Editing a nanobody against an RNase H type-1 domain-containing protein

The target was an RNase H type-1 domain-containing protein from the Terrabacteria group.

Target sequence: MTAGSRSPASNQRQLLDANITLVFDGGSLGNPGKGYGSFIVQGLIETPQPVRLEFSGRRTNNEAEYMTLIEGLRQIAARAEADGHRLNAIMIRVYSDSKLVVEQVSGRWKVKSEGLRPLHAETRLLLSRFGSWELSWHPRAESVRRLGH

Starting nanobody, numbered sequentially along the chain: EVQLVESGGGLVQPGGSLRLSCAASGRTSSISVGGWYRQAPGKGRELVAGILVDDGSTGYADSVKGRFTISRDNAKNTLYLQMNSLRPEDTAVYYCAFHRSVYVDGTYEIHDYWGQGTLVTVSS

The two are predicted to dock like this:
Amino acid sequence: MTAGSRSPASNQRQLLDANITLVFDGGSLGNPGKGYGSFIVQGLIETPQPVRLEFSGRRTNNEAEYMTLIEGLRQIAARAEADGHRLNAIMIRVYSDSKLVVEQVSGRWKVKSEGLRPLHAETRLLLSRFGSWELSWHPRAESVRRLGH
Amino acid sequence: EVQLVESGGGLVQPGGSLRLSCAASGRTSSISVGGWYRQAPGKGRELVAGILVDDGSTGYADSVKGRFTISRDNAKNTLYLQMNSLRPEDTAVYYCAFHRSVYVDGTYEIHDYWGQGTLVTVSS
């Protein structure tokens, strides 16, 4: 069995079991102002309800988006490793209603903001630990529905 | 509630080495990630190296990969940055930072703590 004698159904099940979906949204009360965020995780790792975040200091809306994504990825990585999973065998799918974050992290837009550059770099370092990853935009209504706002 | 003290900066010639230290004190039990950042004159602060407290996983900016090494001493709550093969473009104020995540009444409160910085000058 060591030489890859796996059925298509077995391969499909293994690939599906190695997937994680992250939905997040972040914002601030004022721009800048009090930063907040939430995320929900489904798949190999699950959160039973949205995880709520509050950030110290003053944050722009875009900073809060990045900081929420970062915390979501950190919690997924820590939980997956605690459960004995190898991060490099996991596919992460991330959904956001922030076009800026999706495009910047995906490498399609330059990160010109000095405040966002370190957050973008940290996000890319965290994502690189997984076997593969993809960010996709979705409408705000989807974020509201998935995160309960 | 968390205090950070950086040390080890200074003047060094190109190709030289420095070792930065960052001692954390106070309420350190909830620290989940540590890192080194730098800010050159006229530029924004950038992440240089990061380390996860739980498993010691590290990551590096491309500009320093292979030359810099982040490490920690859990017993002393101290974060280190070994900087080898230094170049003039490494000249910056270097900051350590820790992220602390605290669960309070259904919400994670995310705090970041920064040191005051230590100047590294690489000049012939």

All structures and binding effects were computed rather than measured, and they could be mistaken.

1. Binder Ser57 to Asp with Ile110 to Met had a strongly unfavorable predicted effect on binding relative to the starting design, which remained the reference. Ser57, in CDR2, had hydrogen-bonded to target Arg129. Ile110, in CDR3, had paired its backbone with target Glu54 and Ser56 while resting against Phe55 and Glu71. The variant could not be placed reliably on the target, so the fate of these contacts was unknown.

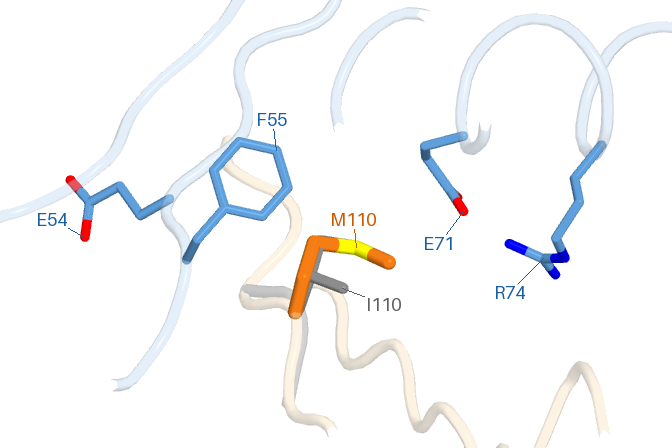
Binder Ile110 to Met beside target Glu54, Phe55, Glu71 and Arg74, with the old side chain gray, the new one orange and target residues blue. Here and below, any dashes link polar atoms that lie close in one sampled model; a bond that most other predictions lack is treated as absent in the text.

2. There was reason to expect that binder Asp55 to Asn with Ser57 to Asp made binding weaker. In CDR2, Asn55 replaced a like-charge approach to target Glu81 with a hydrogen bond, but gave up the salt bridge to target Arg129. Asp57 lay against that arginine without serine's hydrogen bond and brought a negative charge back near Glu81. The repulsion seemed merely to have moved.

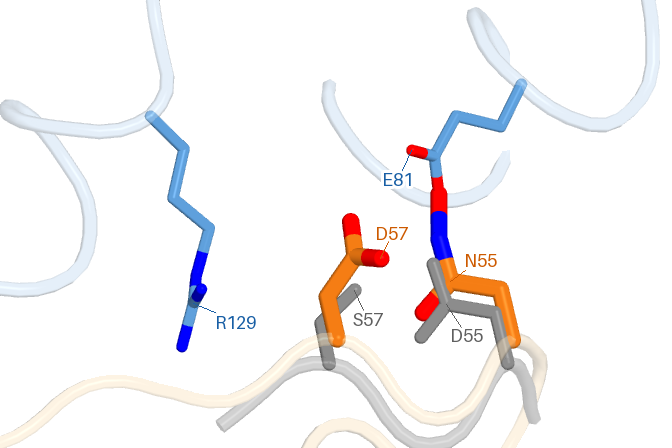
Binder Asp55 to Asn and Ser57 to Asp, with target Glu81 and Arg129.

3. Predicted binding with binder Asp54 to Asn and Tyr108 to Gly worsened greatly. Asp54, in CDR2, had only grazed target Ala78. Tyr108, in CDR3, had lain against target Val51, Leu53 and Gln75 and paired its backbone with Arg52 and Glu54. No dependable complex emerged. Glycine removes the ring and loosens the backbone, either of which could have undermined this pairing.

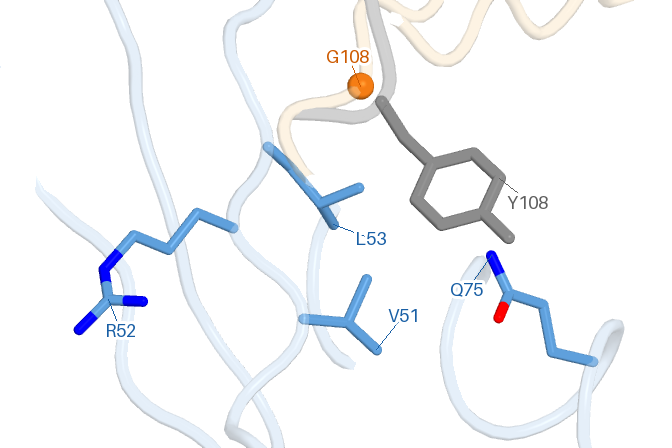
Binder Tyr108 to Gly, with target Val51, Arg52, Leu53 and Gln75.

4. Binder Asp54 to Ser with Tyr108 to Ile appeared highly detrimental to modelled binding. The binding geometry became uncertain. Isoleucine is hydrophobic, but its short, branched shape may have been a poor substitute for a flat ring against target Val51 and Leu53. The accompanying serine could also have contributed.

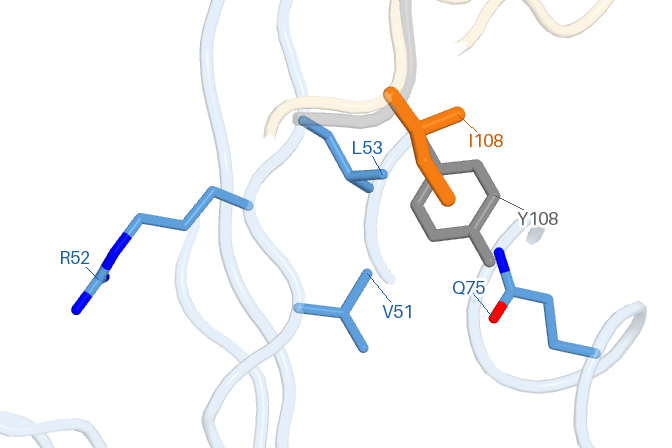
Binder Tyr108 to Ile, with target Val51, Arg52, Leu53 and Gln75.

5. The computed effect of binder Val33 to Tyr with Ser101 to Lys was strongly unfavorable for binding. Val33, in CDR1, had brushed target Arg74, and Ser101, in CDR3, had hydrogen-bonded to target Glu71. Lysine could in principle pair with that glutamate, but there was no trustworthy placement to show it. The added bulk at either site may have been hard to accommodate.

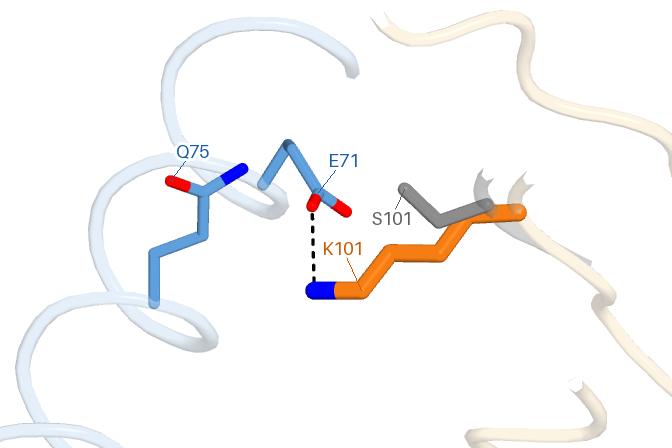
Binder Ser101 to Lys, with target Glu71 and Gln75.

6. Binder Ser57 to Tyr with Tyr108 to Asn was expected to make binding much weaker. The edits altered both the hydrogen-bond partner of target Arg129 and the ring beside target Val51 and Leu53. The new contacts were unresolved, although a small polar amide would plausibly cover those nonpolar residues poorly.

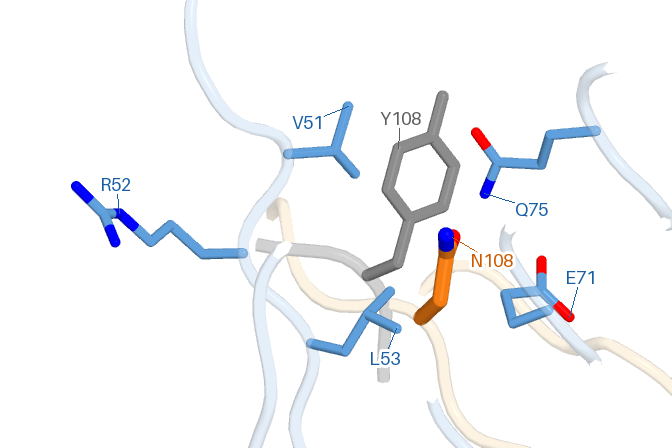
Binder Tyr108 to Asn, with target Val51, Arg52, Leu53, Glu71 and Gln75.

7. Modelled binding with binder Leu52 to Ile and Tyr108 to Asp worsened sharply. Leu52, in CDR2, had leaned on target Arg129, and isoleucine moved the side-chain branch closer to the backbone. Aspartate put a charge where tyrosine had met a partly nonpolar surface, which could carry a desolvation cost. Without a credible arrangement of the chains, neither explanation could be checked.

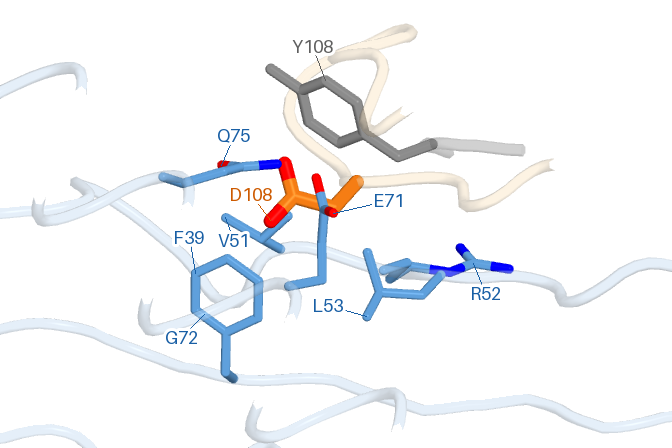
Binder Tyr108 to Asp, overlaid on the earlier pose near target Phe39, Val51, Leu53, Glu71 and Gln75.

8. Binder Val33 to Ile with Tyr108 to Ile appeared severely detrimental to predicted binding. The first edit added just one carbon at a marginal contact with target Arg74, yet the nanobody found no well-defined position. Ile108 had now fared badly beside two different edits, which pointed toward loss of the tyrosine without isolating it.

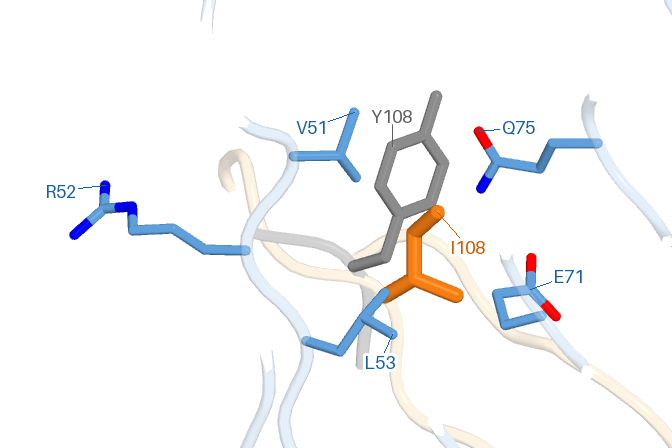
Binder Tyr108 to Ile, with target Val51, Arg52, Leu53, Glu71 and Gln75.

9. For binder Ser101 to Thr with Ile110 to Tyr, the predicted effect on binding was very unfavorable. Both original residues had touched target Glu71, and both replacements were larger. Crowding around that glutamate was conceivable, but the model was too uncertain to establish a cause.

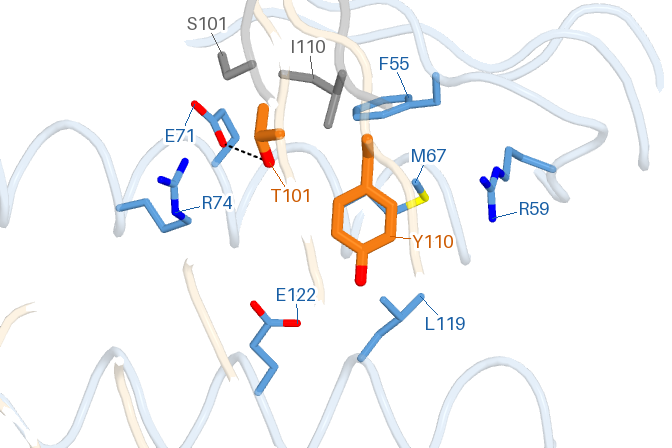
Binder Ile110 to Tyr and Ser101 to Thr, with target Phe55, Met67, Glu71, Arg74 and Leu119.

10. There was reason to expect that binder Leu52 to Pro with His99 to Arg made binding far weaker. Leu52 had contacted target Arg129, while His99, in CDR3, had scarcely reached target Glu122. No reliable complex was obtained. Proline, which lacks a backbone amide hydrogen, may have distorted CDR2, or the long arginine may have fitted poorly despite the nearby acid.

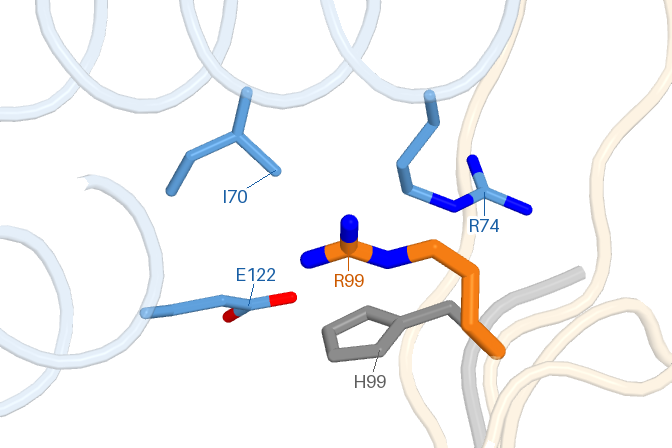
Binder His99 to Arg, overlaid on the earlier pose near target Ile70, Arg74 and Glu122.

11. Computed binding with binder Ser57 to Gln and Ser101 to Glu deteriorated greatly. The serines had hydrogen-bonded to target Arg129 and Glu71, respectively. The variant's orientation was undetermined, but in the reference geometry Glu101 would have faced another carboxylate, making repulsion a reasonable suspect.

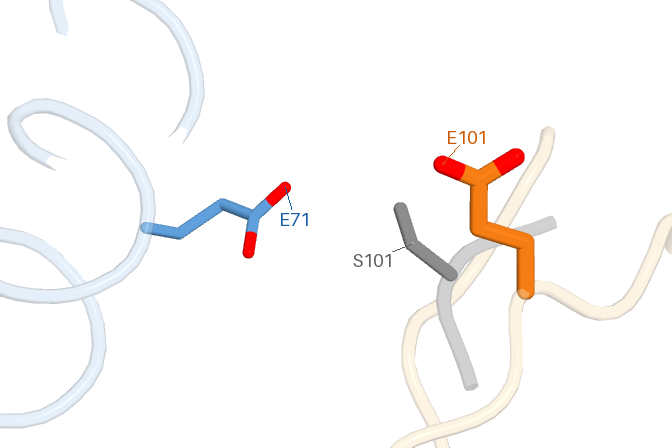
Binder Ser101 to Glu, overlaid on the earlier pose near target Glu71.

12. Binder Tyr108 to Leu with Glu109 to Asp appeared highly detrimental to computed binding. Glu109, in CDR3, had sat near the like charge of target Glu54, and aspartate kept that charge on a shorter arm. Leucine may have failed to reproduce the ring's fit against target Val51 and Leu53, though no convincing placement was available. The starting design was still the reference.

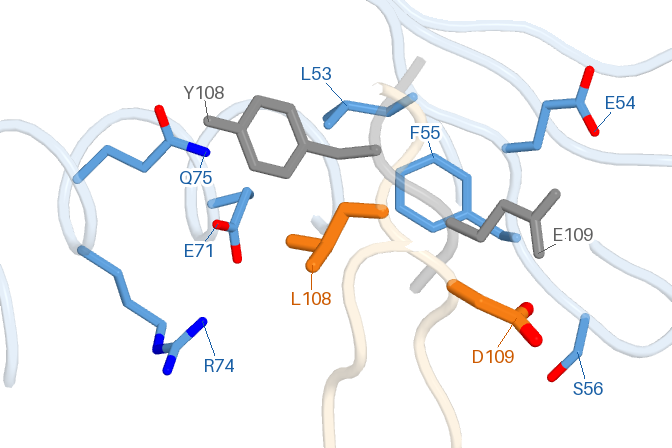
Binder Tyr108 to Leu and Glu109 to Asp, with target Leu53, Glu54, Phe55, Ser56 and Gln75.

13. The predicted effect of binder Val33 to Phe with Ser57 to Thr was favorable for binding, and this variant became the reference. Whereas valine had skimmed target Arg74, Phe33 settled against the helical target residue Glu122. Thr57 lost the hydrogen bond to target Arg129 and touched it and Leu125 only lightly, while binder Leu52 gained contact with that leucine. Broader coverage of the helix probably outweighed the lost bond, although the edits were not tested separately.

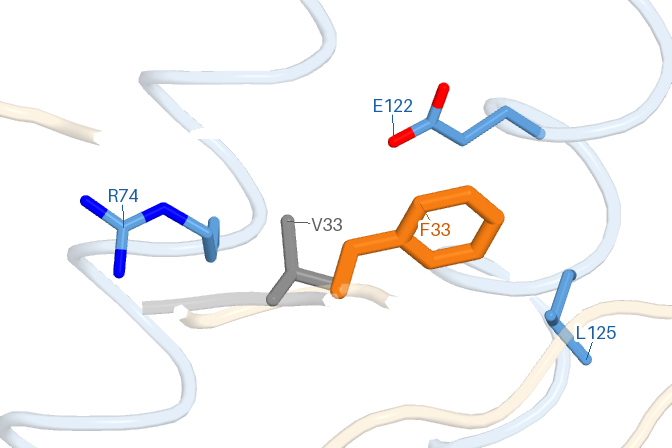
Binder Val33 to Phe, with target Arg74, Glu122 and Leu125.

14. Binder Phe33 to Asn with Ile110 to Thr was expected to make binding much weaker than in the new reference. Asn33 hydrogen-bonded to target Glu122, but Thr110 kept no persistent contact, forfeiting the backbone pairing with target Glu54 and Ser56 and the packing against Phe55 and Glu71. The nanobody shifted, its Ser32 left target Arg74, and its His99 lost a hydrogen bond to target Glu122. Smaller polar residues seemed unable to stand in for the hydrophobic pair.

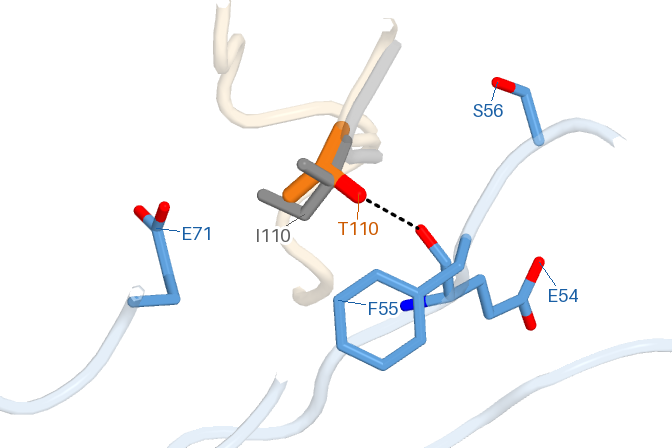
Binder Ile110 to Thr, with target Glu54, Phe55, Ser56 and Glu71.

15. Predicted binding with binder Ser101 to Arg and Ile110 to Tyr improved, and both edits entered the reference. Arg101 exchanged serine's hydrogen bonds to target Glu71 and Arg74 for a salt bridge to Glu71, lying against Arg74 despite their like charges. Tyr110 gave up the backbone pairing with target Glu54 and Ser56 but nestled among Phe55, Met67, Ile70 and Leu119, with a hydrogen bond to Glu71 and a backbone hydrogen bond to Arg59. A ring with a polar tip plausibly suited this nonpolar patch bordered by an acid. The pose shifted: binder Phe33 gained target Ala121 and Leu125, binder Ser32 traded target Arg74 for a hydrogen bond to Glu122, and framework Tyr37 and Leu47 left target Pro118. Given trial 9, the value of Tyr110 apparently depended on residue 101, the edits retained from trial 13, or both.

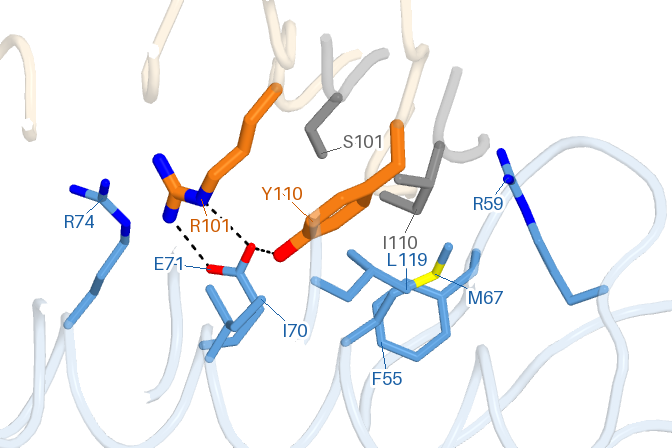
Binder Ile110 to Tyr and Ser101 to Arg, with the old binder overlaid on the new pose near target Phe55, Met67, Ile70, Glu71, Arg74 and Leu119.

16. Binder Leu52 to Met with Gly59 to Pro appeared strongly detrimental to modelled binding. In CDR2, Leu52 had rested on target Leu125 and Leu126, and Gly59 had just reached Leu125. The variant had no dependable placement. Proline may have strained a backbone suited to glycine, or flexible methionine may have fitted the leucines less snugly.

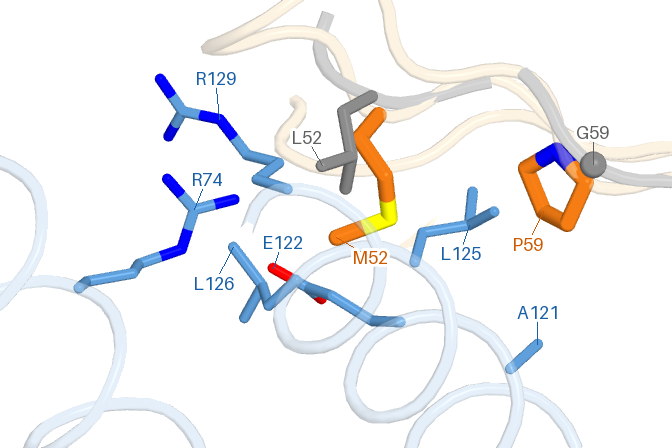
Binder Leu52 to Met and Gly59 to Pro, overlaid on the earlier pose near target Glu122, Leu125, Leu126 and Arg129.

17. Binder Thr107 to Gly with Tyr108 to Thr had a very unfavorable computed effect on binding. CDR3 residue 107 made only glancing contact before and after. In the reference, Tyr108 now paired its backbone with target Glu54 and Ser56 and lay against Leu53, Phe55 and Glu71. Thr108 preserved the pairing but packed only against Phe55. Binder Tyr37, His99 and Arg101 also lost packing with target Arg117, Leu119 and Arg74, respectively. Gains, including a salt bridge from binder Arg101 to target Glu122 and a hydrogen bond from binder Tyr103 to target Glu71, did not compensate. Backbone pairing without the ring seemed insufficient, though glycine's flexibility may also have mattered.

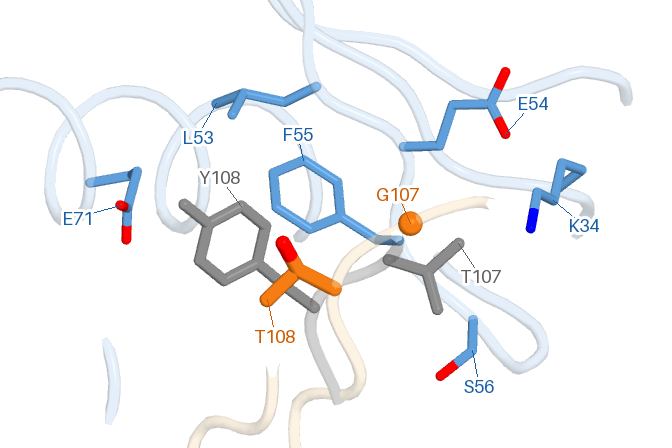
Binder Tyr108 to Thr and Thr107 to Gly, with target Lys34, Leu53, Glu54, Phe55, Ser56 and Glu71.

18. There was reason to expect that binder His99 to Leu with Glu109 to Asp made binding stronger, and both edits were kept. His99 had touched target Leu119 and hydrogen-bonded to Glu122; leucine surrendered that bond but fitted against Pro118, Leu119 and Glu122. Glu109 had hardly met target Ser56, whereas Asp109 hydrogen-bonded to it and formed a salt bridge with target Arg59. Binder Phe33 gained target Pro118 and binder Leu52 gained target Glu122, while Tyr108 lost a hydrogen bond to Ser56 but retained its backbone pairing. Closer nonpolar packing and a better-placed charge could each have helped. Asp109 had also appeared in the unfavorable trial 12, but in an earlier background and without Tyr108.

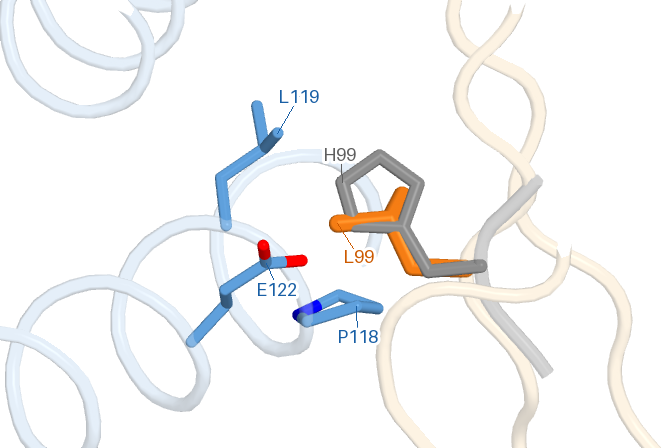
Binder His99 to Leu, with target Pro118, Leu119 and Glu122.

The design from trial 18 was the best overall, with a confidently modelled interface and far better predicted binding than the start. It carried Val33 to Phe, Ser57 to Thr, His99 to Leu, Ser101 to Arg, Glu109 to Asp and Ile110 to Tyr.

Final sequence: EVQLVESGGGLVQPGGSLRLSCAASGRTSSISFGGWYRQAPGKGRELVAGILVDDGTTGYADSVKGRFTISRDNAKNTLYLQMNSLRPEDTAVYYCAFLRRVYVDGTYDYHDYWGQGTLVTVSS

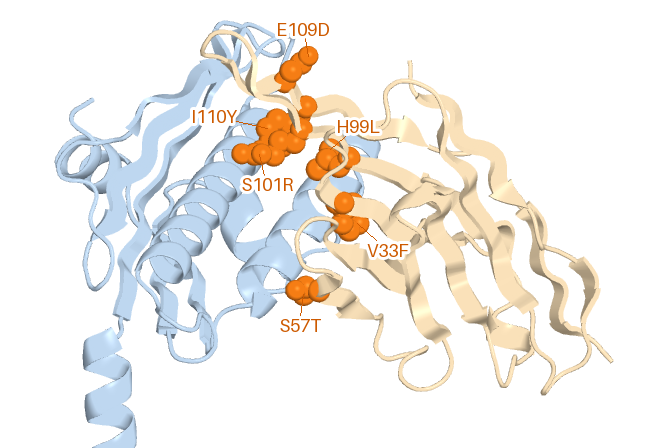
The whole final complex, with the target pale blue, the binder pale orange and side chains that differ from the start as orange spheres.

Against this target, the predictions favored a CDR3 built around two aromatic residues. Binder Tyr108 combined backbone pairing at target Glu54 and Ser56 with coverage of Leu53 and Phe55, while binder Tyr110 occupied the patch formed by target Phe55, Met67, Ile70 and Leu119. They also favored hydrophobic side chains, binder Phe33, Leu52 and Leu99, along the target helix from Pro118 to Arg129. Complementary charges surrounded this packing: binder Arg101 met target Glu71, and binder Asp54, Asp55 and Asp109 met target Arg74, Arg129 and Arg59, respectively. The unedited framework residues Tyr37, Arg45, Leu47 and Trp114 added contacts between target Glu114 and Ala121.

The predictions disfavored every variant that replaced binder Tyr108, as well as those with proline in CDR2, small polar residues at both 33 and 110, or an acid at 57 or 101 near a target glutamate. Because all edits came in pairs, these preferences were inferred from combinations, and a side chain that fared poorly in one setting could still belong in another.